Editing a nanobody against a DUF6932 family protein from Aeromonas

Target sequence: MTNVAHTPLHPLGFKDLQLVEIYDFFVAPFAGSNRRQPLATNLTLYIQQLAAILTPNNVRFEVWIDGSFCTDKMEPNDVDVLVSCSGADLNGLPVAAQQNLSVLVNNNFTKTNFNIDAYFCPSDDVNNRSYWRGWFLFDRNENPKGVARINL

Starting nanobody: EVQLQASGGGLVQAGGSLRLSCAASGRILNIFDIAWFRQAPGKEREFVTAIPWQRGDTSYTDSVKGRFTISRDNAKNTVYLEMNSLKPEDTAVYYCATALSVIDDRIGDPDAYDYWGQGTQVTVSS

Predicted structure:
Amino acid sequence: MTNVAHTPLHPLGFKDLQLVEIYDFFVAPFAGSNRRQPLATNLTLYIQQLAAILTPNNVRFEVWIDGSFCTDKMEPNDVDVLVSCSGADLNGLPVAAQQNLSVLVNNNFTKTNFNIDAYFCPSDDVNNRSYWRGWFLFDRNENPKGVARINL
Amino acid sequence: EVQLQASGGGLVQAGGSLRLSCAASGRILNIFDIAWFRQAPGKEREFVTAIPWQRGDTSYTDSVKGRFTISRDNAKNTVYLEMNSLKPEDTAVYYCATALSVIDDRIGDPDAYDYWGQGTQVTVSS
């Protein structure tokens, strides 16, 4: 069990960010970090690729950003990301869009290509949403903590 | 809507092998968690195996572990169940079922799956 010695960047609930704010929130405060700028660049590119599939098809989505990247740790190894969109909207996507999304959200793919540990939640599934809110918005001792969120 | 077709069942002698297939029409299976369930006469439907699409590992009920293998072929839009070393206790109607995301503690719960195929009969003679 890893000792959690790092303070969350946001103390409670969701910190809503726009895509253009990623650098200022996750990188700029960490002068001398070697890992934060590449991770933030990959996160931005990843979210842009999700949007390239989903936005033309009128599918809104949100991304939750967590893990040590969302703490005051100087050198996080990866970024924890939950991608959430409506299951009904997802099922309505053209076949090509579903195929592209299936690759882009797959955890082995995101870890290899973006250093992202990815999770997925169909936003219209109440049980699924409650499970992931508990997983992301609380630490291992069940104390509330904050995460960042981008809505697109 | 997802319409599933399970196939590949039949009569086989104990110790034999069968390969079941689950295919969808109108939708790709690449974005679904997929499970196989089976139901023997007079018994409740029971979980056999599942393969996630997004993250996590395949899972198997204890009685089939080491004998059955689930796999996914995204190019053919098909999920397979390879059944080896078959026993008479494996005799059942086998069903495939899907959901977009099944939380780990519900993998074995039939109510966690949104779409179900028609079953395929597997009969293992002694």

The site combines helical surfaces, around target residues 87–107 and 127–132, with a strand running from Asp117 to Pro122. The binder's CDR1 loop faces the helical surface near Gln98, CDR2 reaches Val105 and the strand, and CDR3 lies by Gly87, Pro122 and Tyr131. Numbering is sequential along each chain and follows no antibody scheme.

Nothing here is measured in a lab: every structure and every effect comes from computation. Each mutant is made from the best design so far and compared with it.

1. The edits are I28L and L100V. Binder Ile28 rests against target Gln98 and Gln99, and binder Leu100 against target Gly87. The predicted change in binding is a large decrease, and both edits are dropped. The mutant has no reliable placement on the target. Both swaps stay hydrophobic, so shape or reach may matter, but neither can be blamed individually.

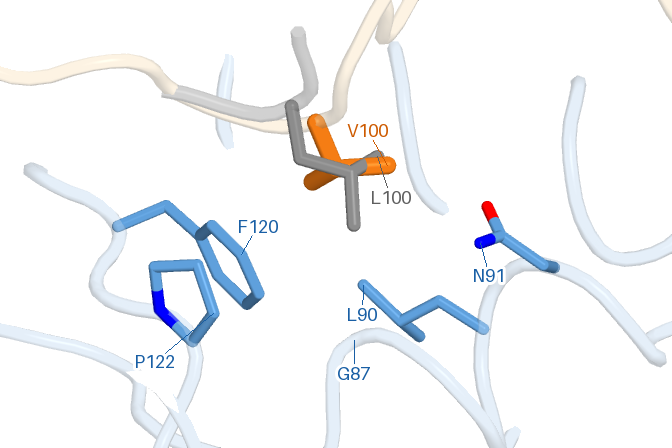
L100V near target Gly87, Phe120 and Pro122, with the old side chain gray, the new one orange and target residues blue. The close-ups each come from a single predicted structure, whose polar contacts are dashed; the discussion ignores those that don't recur across predictions.

2. I28V and I31V shorten two CDR1 side chains: Ile28 touches target Gln98 and Gln99, and Ile31 touches target Gln98 and Ser102. This mutant is likely a far poorer binder and is set aside. Its position is uncertain. Each valine lacks a carbon, which may leave the pair too short to cover the helix.

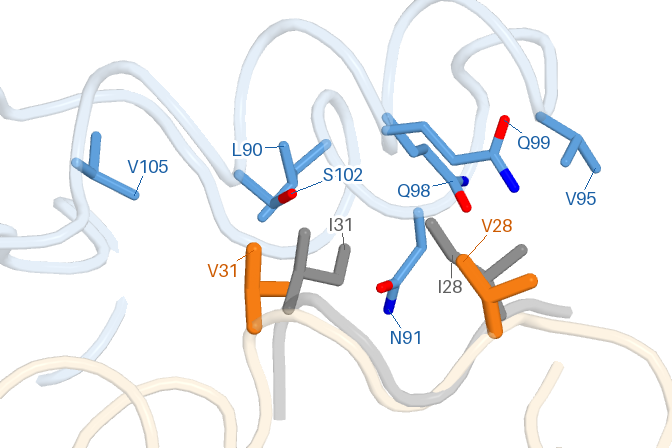
I28V and I31V beside target Gln98, Gln99 and Ser102.

3. L29F changes a binder residue with no consistent target contact, while I103P replaces one lying against target Asn128 and Tyr131. The mutant is predicted to grip much less firmly and is discarded. No dependable complex emerges. Proline could distort CDR3, or phenylalanine could crowd CDR1; the pairing cannot tell us which.

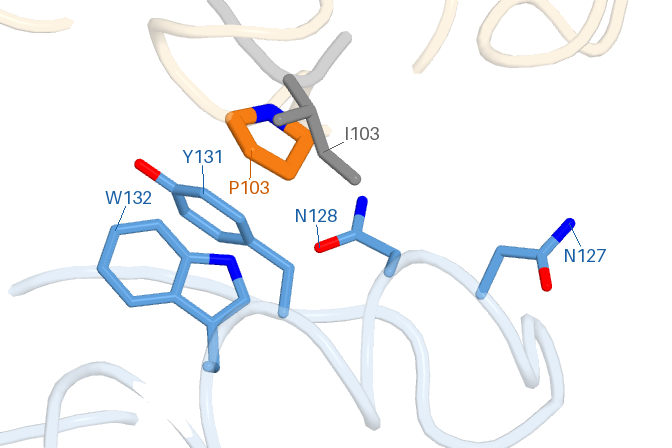
I103P near target Asn128 and Tyr131.

4. R55Q replaces a CDR2 arginine that forms a salt bridge with target Asp117, hydrogen-bonds to Asn107 and the Ala118 backbone, and leans on Asn107 and Tyr119. The edit greatly weakens the modelled interaction, so arginine stays. The new contacts cannot be trusted, but glutamine is shorter and uncharged, making the loss of the salt bridge a plausible cause.

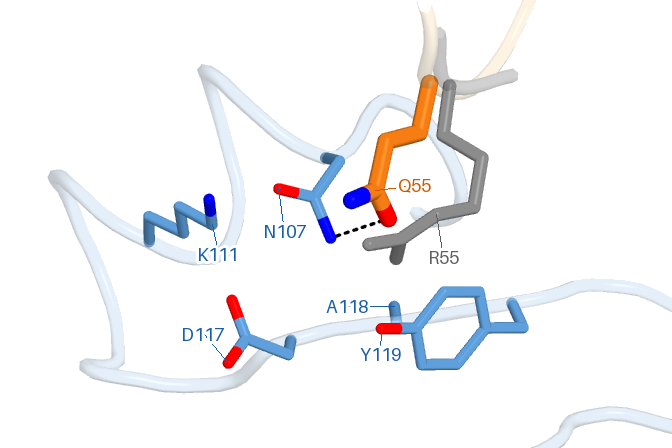
R55Q with target Asn107, Asp117, Ala118 and Tyr119.

5. I103N alone changes the binder isoleucine beside target Asn128 and Tyr131. Predicted binding falls sharply, and the edit is dropped. The mutant finds no convincing pose. Asparagine is similar in size but polar, which suggests that the tyrosine ring favors a nonpolar neighbor.

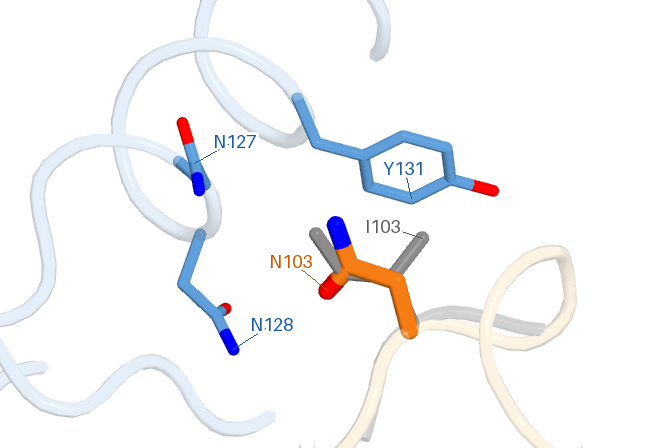
I103N near target Asn128 and Tyr131, with the mutant laid onto the earlier design's pose.

6. N30D comes with I103D. Binder Asn30 only grazes target Gln99 and Ser102, while Ile103 meets target Asn128 and Tyr131. The result is likely a much poorer binder, and neither edit is kept. Its placement is again unreliable. A charge at 103 may fare badly for the same reason as asparagine, though N30D could contribute.

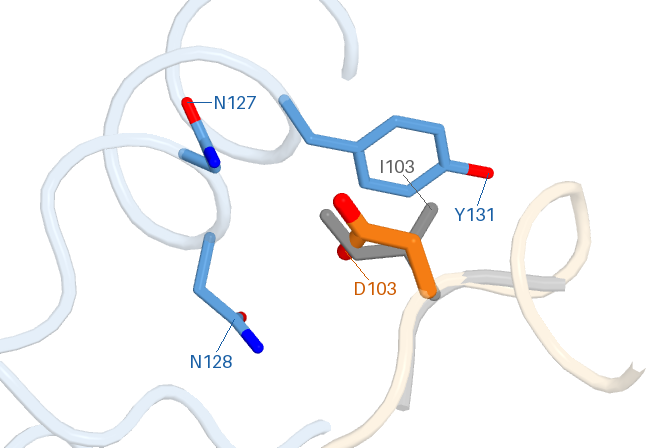
I103D near target Asn128 and Tyr131, with the mutant superimposed on the earlier design's pose.

7. The edits are I31F and S101Q. Binder Ile31 touches target Gln98 and Ser102; binder Ser101 touches target Pro122 and hydrogen-bonds to Asn128 through both side chain and backbone. The mutant is predicted to grip more firmly and becomes the best design so far.

Phe31 keeps the old contacts and adds target Leu90 and Leu101. Gln101 trades serine's partners for hydrogen bonds to the target's Phe120 backbone and Trp132, also resting against the latter. Binder Ile28 loses target Gln99, and Leu100 loses Gly87. Better hydrophobic coverage and longer polar reach could each help, but the credit cannot be divided.

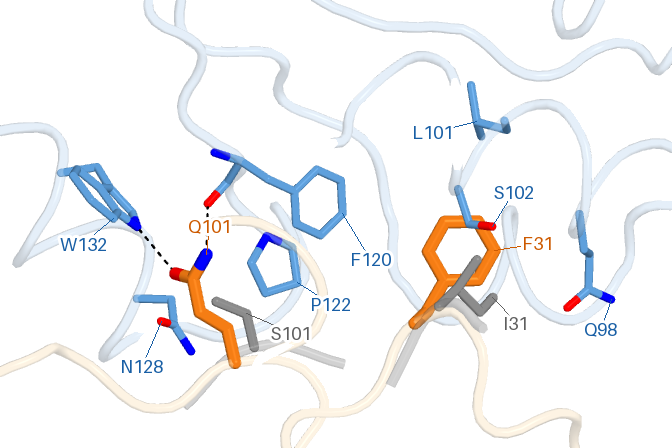
I31F and S101Q among target Gln98, Leu101, Ser102, Phe120, Asn128 and Trp132.

8. L100M changes a CDR3 leucine that now touches target Pro122. The edit strengthens the modelled interaction and is carried forward alongside I31F and S101Q. Met100 keeps Pro122 and also reaches target Gly87 and Phe120. Its flexible, unbranched chain probably follows this nonpolar surface better than leucine can.

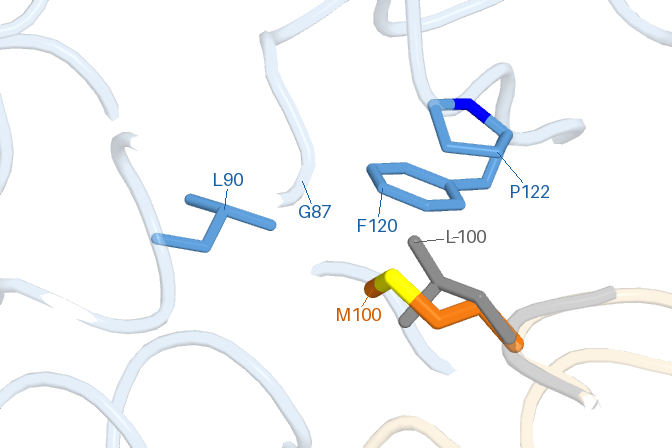
L100M with target Gly87, Phe120 and Pro122.

9. F31W enlarges the binder ring that contacts target Leu90, Gln98, Leu101 and Ser102. Predicted binding is essentially unchanged, so phenylalanine stays. Trp31 retains those partners, adds target Val105 and Phe120, and hydrogen-bonds to the Gln98 backbone, while binder Gln54 loses its packing against Val105. There appears to be room for a larger ring, but extra contacts need not bring a gain.

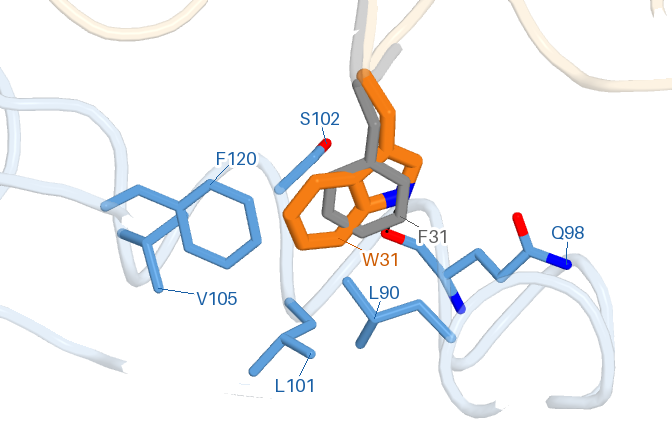
F31W among target Leu90, Gln98, Leu101, Ser102, Val105 and Phe120.

10. R55A removes the binder side chain that pairs with target Asp117, bonds to the Ala118 backbone and lies along Asn107 and Tyr119. This is likely a far poorer binder, and arginine is retained. Ala55 merely brushes target Asn106. Binder Gln101 gains a hydrogen bond to target Asn128, but Asn30 loses its bond to Ser102, Trp53 its backbone bond to Asn106, and Gln54 its packing with Val105. The arginine seems to steady its neighbors too.

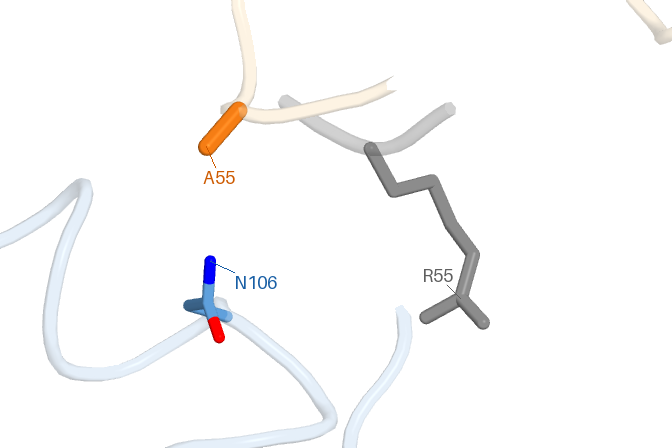
R55A near target Asn106, with the old binder laid onto the new pose.

11. N30G removes a CDR1 side chain that now hydrogen-bonds to target Ser102. The mutant is expected to grip less firmly and is not kept. Gly30 makes only a glancing contact with Ser102. The missing bond probably matters, and glycine may also loosen the loop.

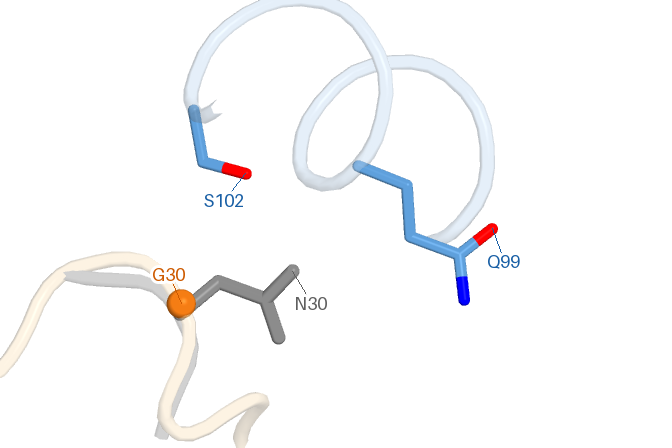
N30G beside target Gln99 and Ser102.

12. I103F is paired with D104R. Binder Ile103 sits against target Asn128, Tyr131 and Trp132, and binder Asp104 against Tyr131. The pair leaves the modelled interaction about as strong, and neither edit is adopted. Phe103 keeps isoleucine's partners, Arg104 has no lasting contact, and binder Gln54 slips off target Val105. The aromatic patch seems to accept another sizable nonpolar group.

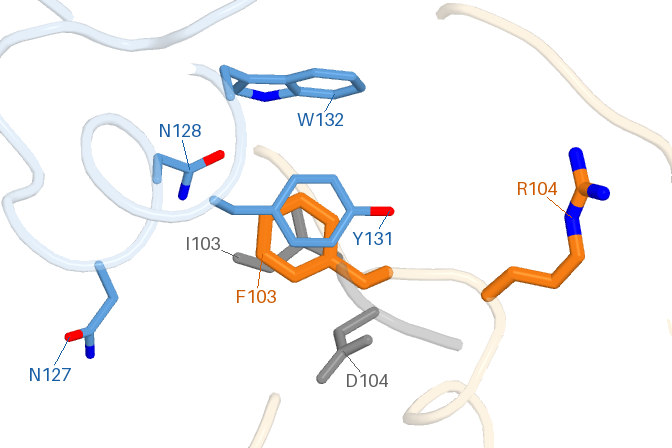
I103F and D104R near target Asn128, Tyr131 and Trp132.

13. Q54L replaces a CDR2 glutamine that hydrogen-bonds to the backbone of target Val105 and Ala118 while nestling against Val105, Tyr119 and Phe120. Predicted binding drops steeply, so glutamine stays. Leu54 keeps the packing and a backbone-to-backbone bond with target Asn107, and its backbone adds a bond to Asn106. However, it cannot replace the amide's hydrogen bonds. This hydrophobic-looking spot probably needs a polar partner for its backbone groups.

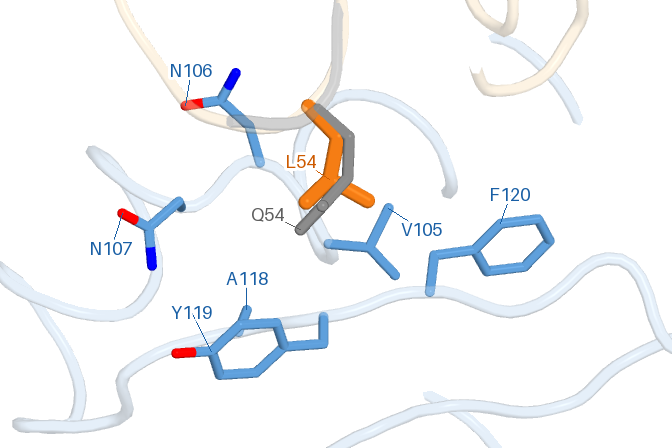
Q54L among target Val105, Asn107, Ala118, Tyr119 and Phe120.

14. R55G strips away the arginine's contacts with target Asn107, Asp117, Ala118 and Tyr119. The mutant is likely a much poorer binder and is discarded. Gly55 only skims target Asn106 and Asn108, and binder Gln54 loses its packing with Val105. As with glutamine and alanine, the probable problem is that nothing replaces the long, charged side chain.

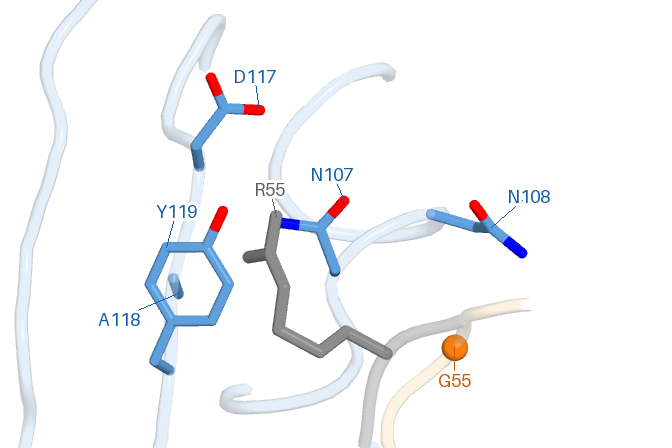
R55G with target Asn107, Asn108, Asp117, Ala118 and Tyr119.

15. I103F alone changes the binder residue touching target Asn128, Tyr131 and Trp132. The mutant is predicted to grip about as firmly, and isoleucine stays. Phe103 has the same partners, while binder Gln54 again loses its packing with target Val105. Either nonpolar side chain seems to serve, and comparison with mutant 12 suggests that D104R has little effect.

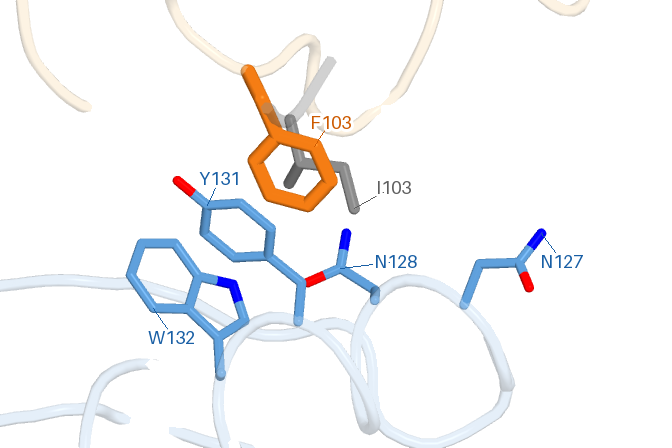
I103F beside target Asn128, Tyr131 and Trp132.

16. The edits are R27Q and R55M. Binder Arg27 touches and hydrogen-bonds to target Asn91; Arg55 holds target Asp117, the Ala118 backbone, Asn107 and Tyr119. Together they greatly weaken the modelled interaction, and both are dropped.

Gln27 preserves the Asn91 contacts, but Met55 lies against target Trp132 and Trp135 instead. The interface rearranges: binder Trp53 loses target Ser102 and Asn106, and Gln54 trades a bond to the Val105 backbone for one to the Phe120 backbone. The earlier arginine replacements make R55M the likelier cause, although this pair does not isolate it.

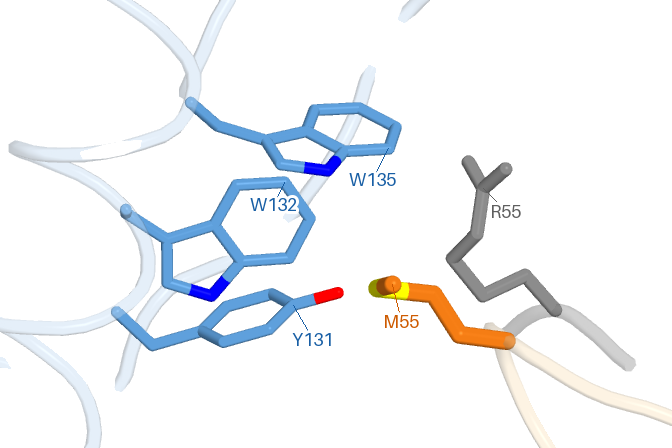
R55M near target Tyr131, Trp132 and Trp135, with the old binder superimposed on the new pose.

The best design overall is mutant 8, carrying I31F, L100M and S101Q. It is predicted to bind better than the starting nanobody, and its interface is modelled with confidence.

Final sequence: EVQLQASGGGLVQAGGSLRLSCAASGRILNFFDIAWFRQAPGKEREFVTAIPWQRGDTSYTDSVKGRFTISRDNAKNTVYLEMNSLKPEDTAVYYCATAMQVIDDRIGDPDAYDYWGQGTQVTVSS

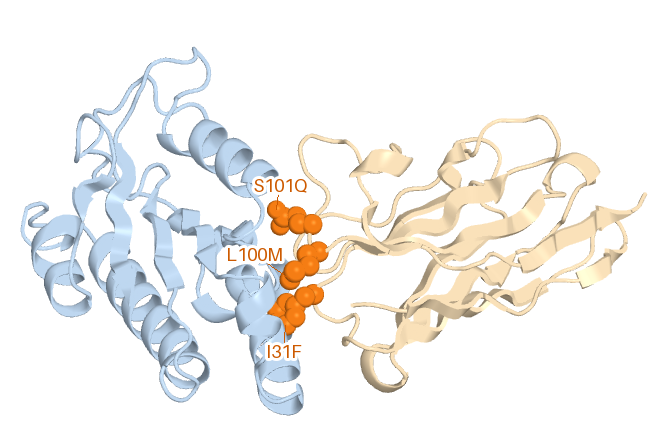
The final complex, with the target pale blue, the binder pale orange and side chains that differ from the start as orange spheres.

What does this target want? The predictions favor a polar anchor in CDR2: Arg55 to pair with target Asp117, and Gln54 to bond with the target backbone at Val105 and Ala118. Neighboring Trp53 covers target Val105 and Phe120, though it is never varied.

Around that anchor, they favor nonpolar side chains with enough reach: phenylalanine or tryptophan at binder position 31 against target Leu90 and Leu101, methionine at 100 against Phe120 and Pro122, and isoleucine or phenylalanine at 103 against Tyr131 and Trp132. Binder Asn30 supplies a useful bond to target Ser102. Gln101 bonds to the target's Phe120 backbone, but its benefit is seen only together with Phe31.

The predictions argue against replacing Arg55, making position 54 hydrophobic, making 103 polar, or putting glycine at 30. Shortening Ile28 and Ile31 together also fares badly, while larger rings at 31 and 103 bring no further predicted gain.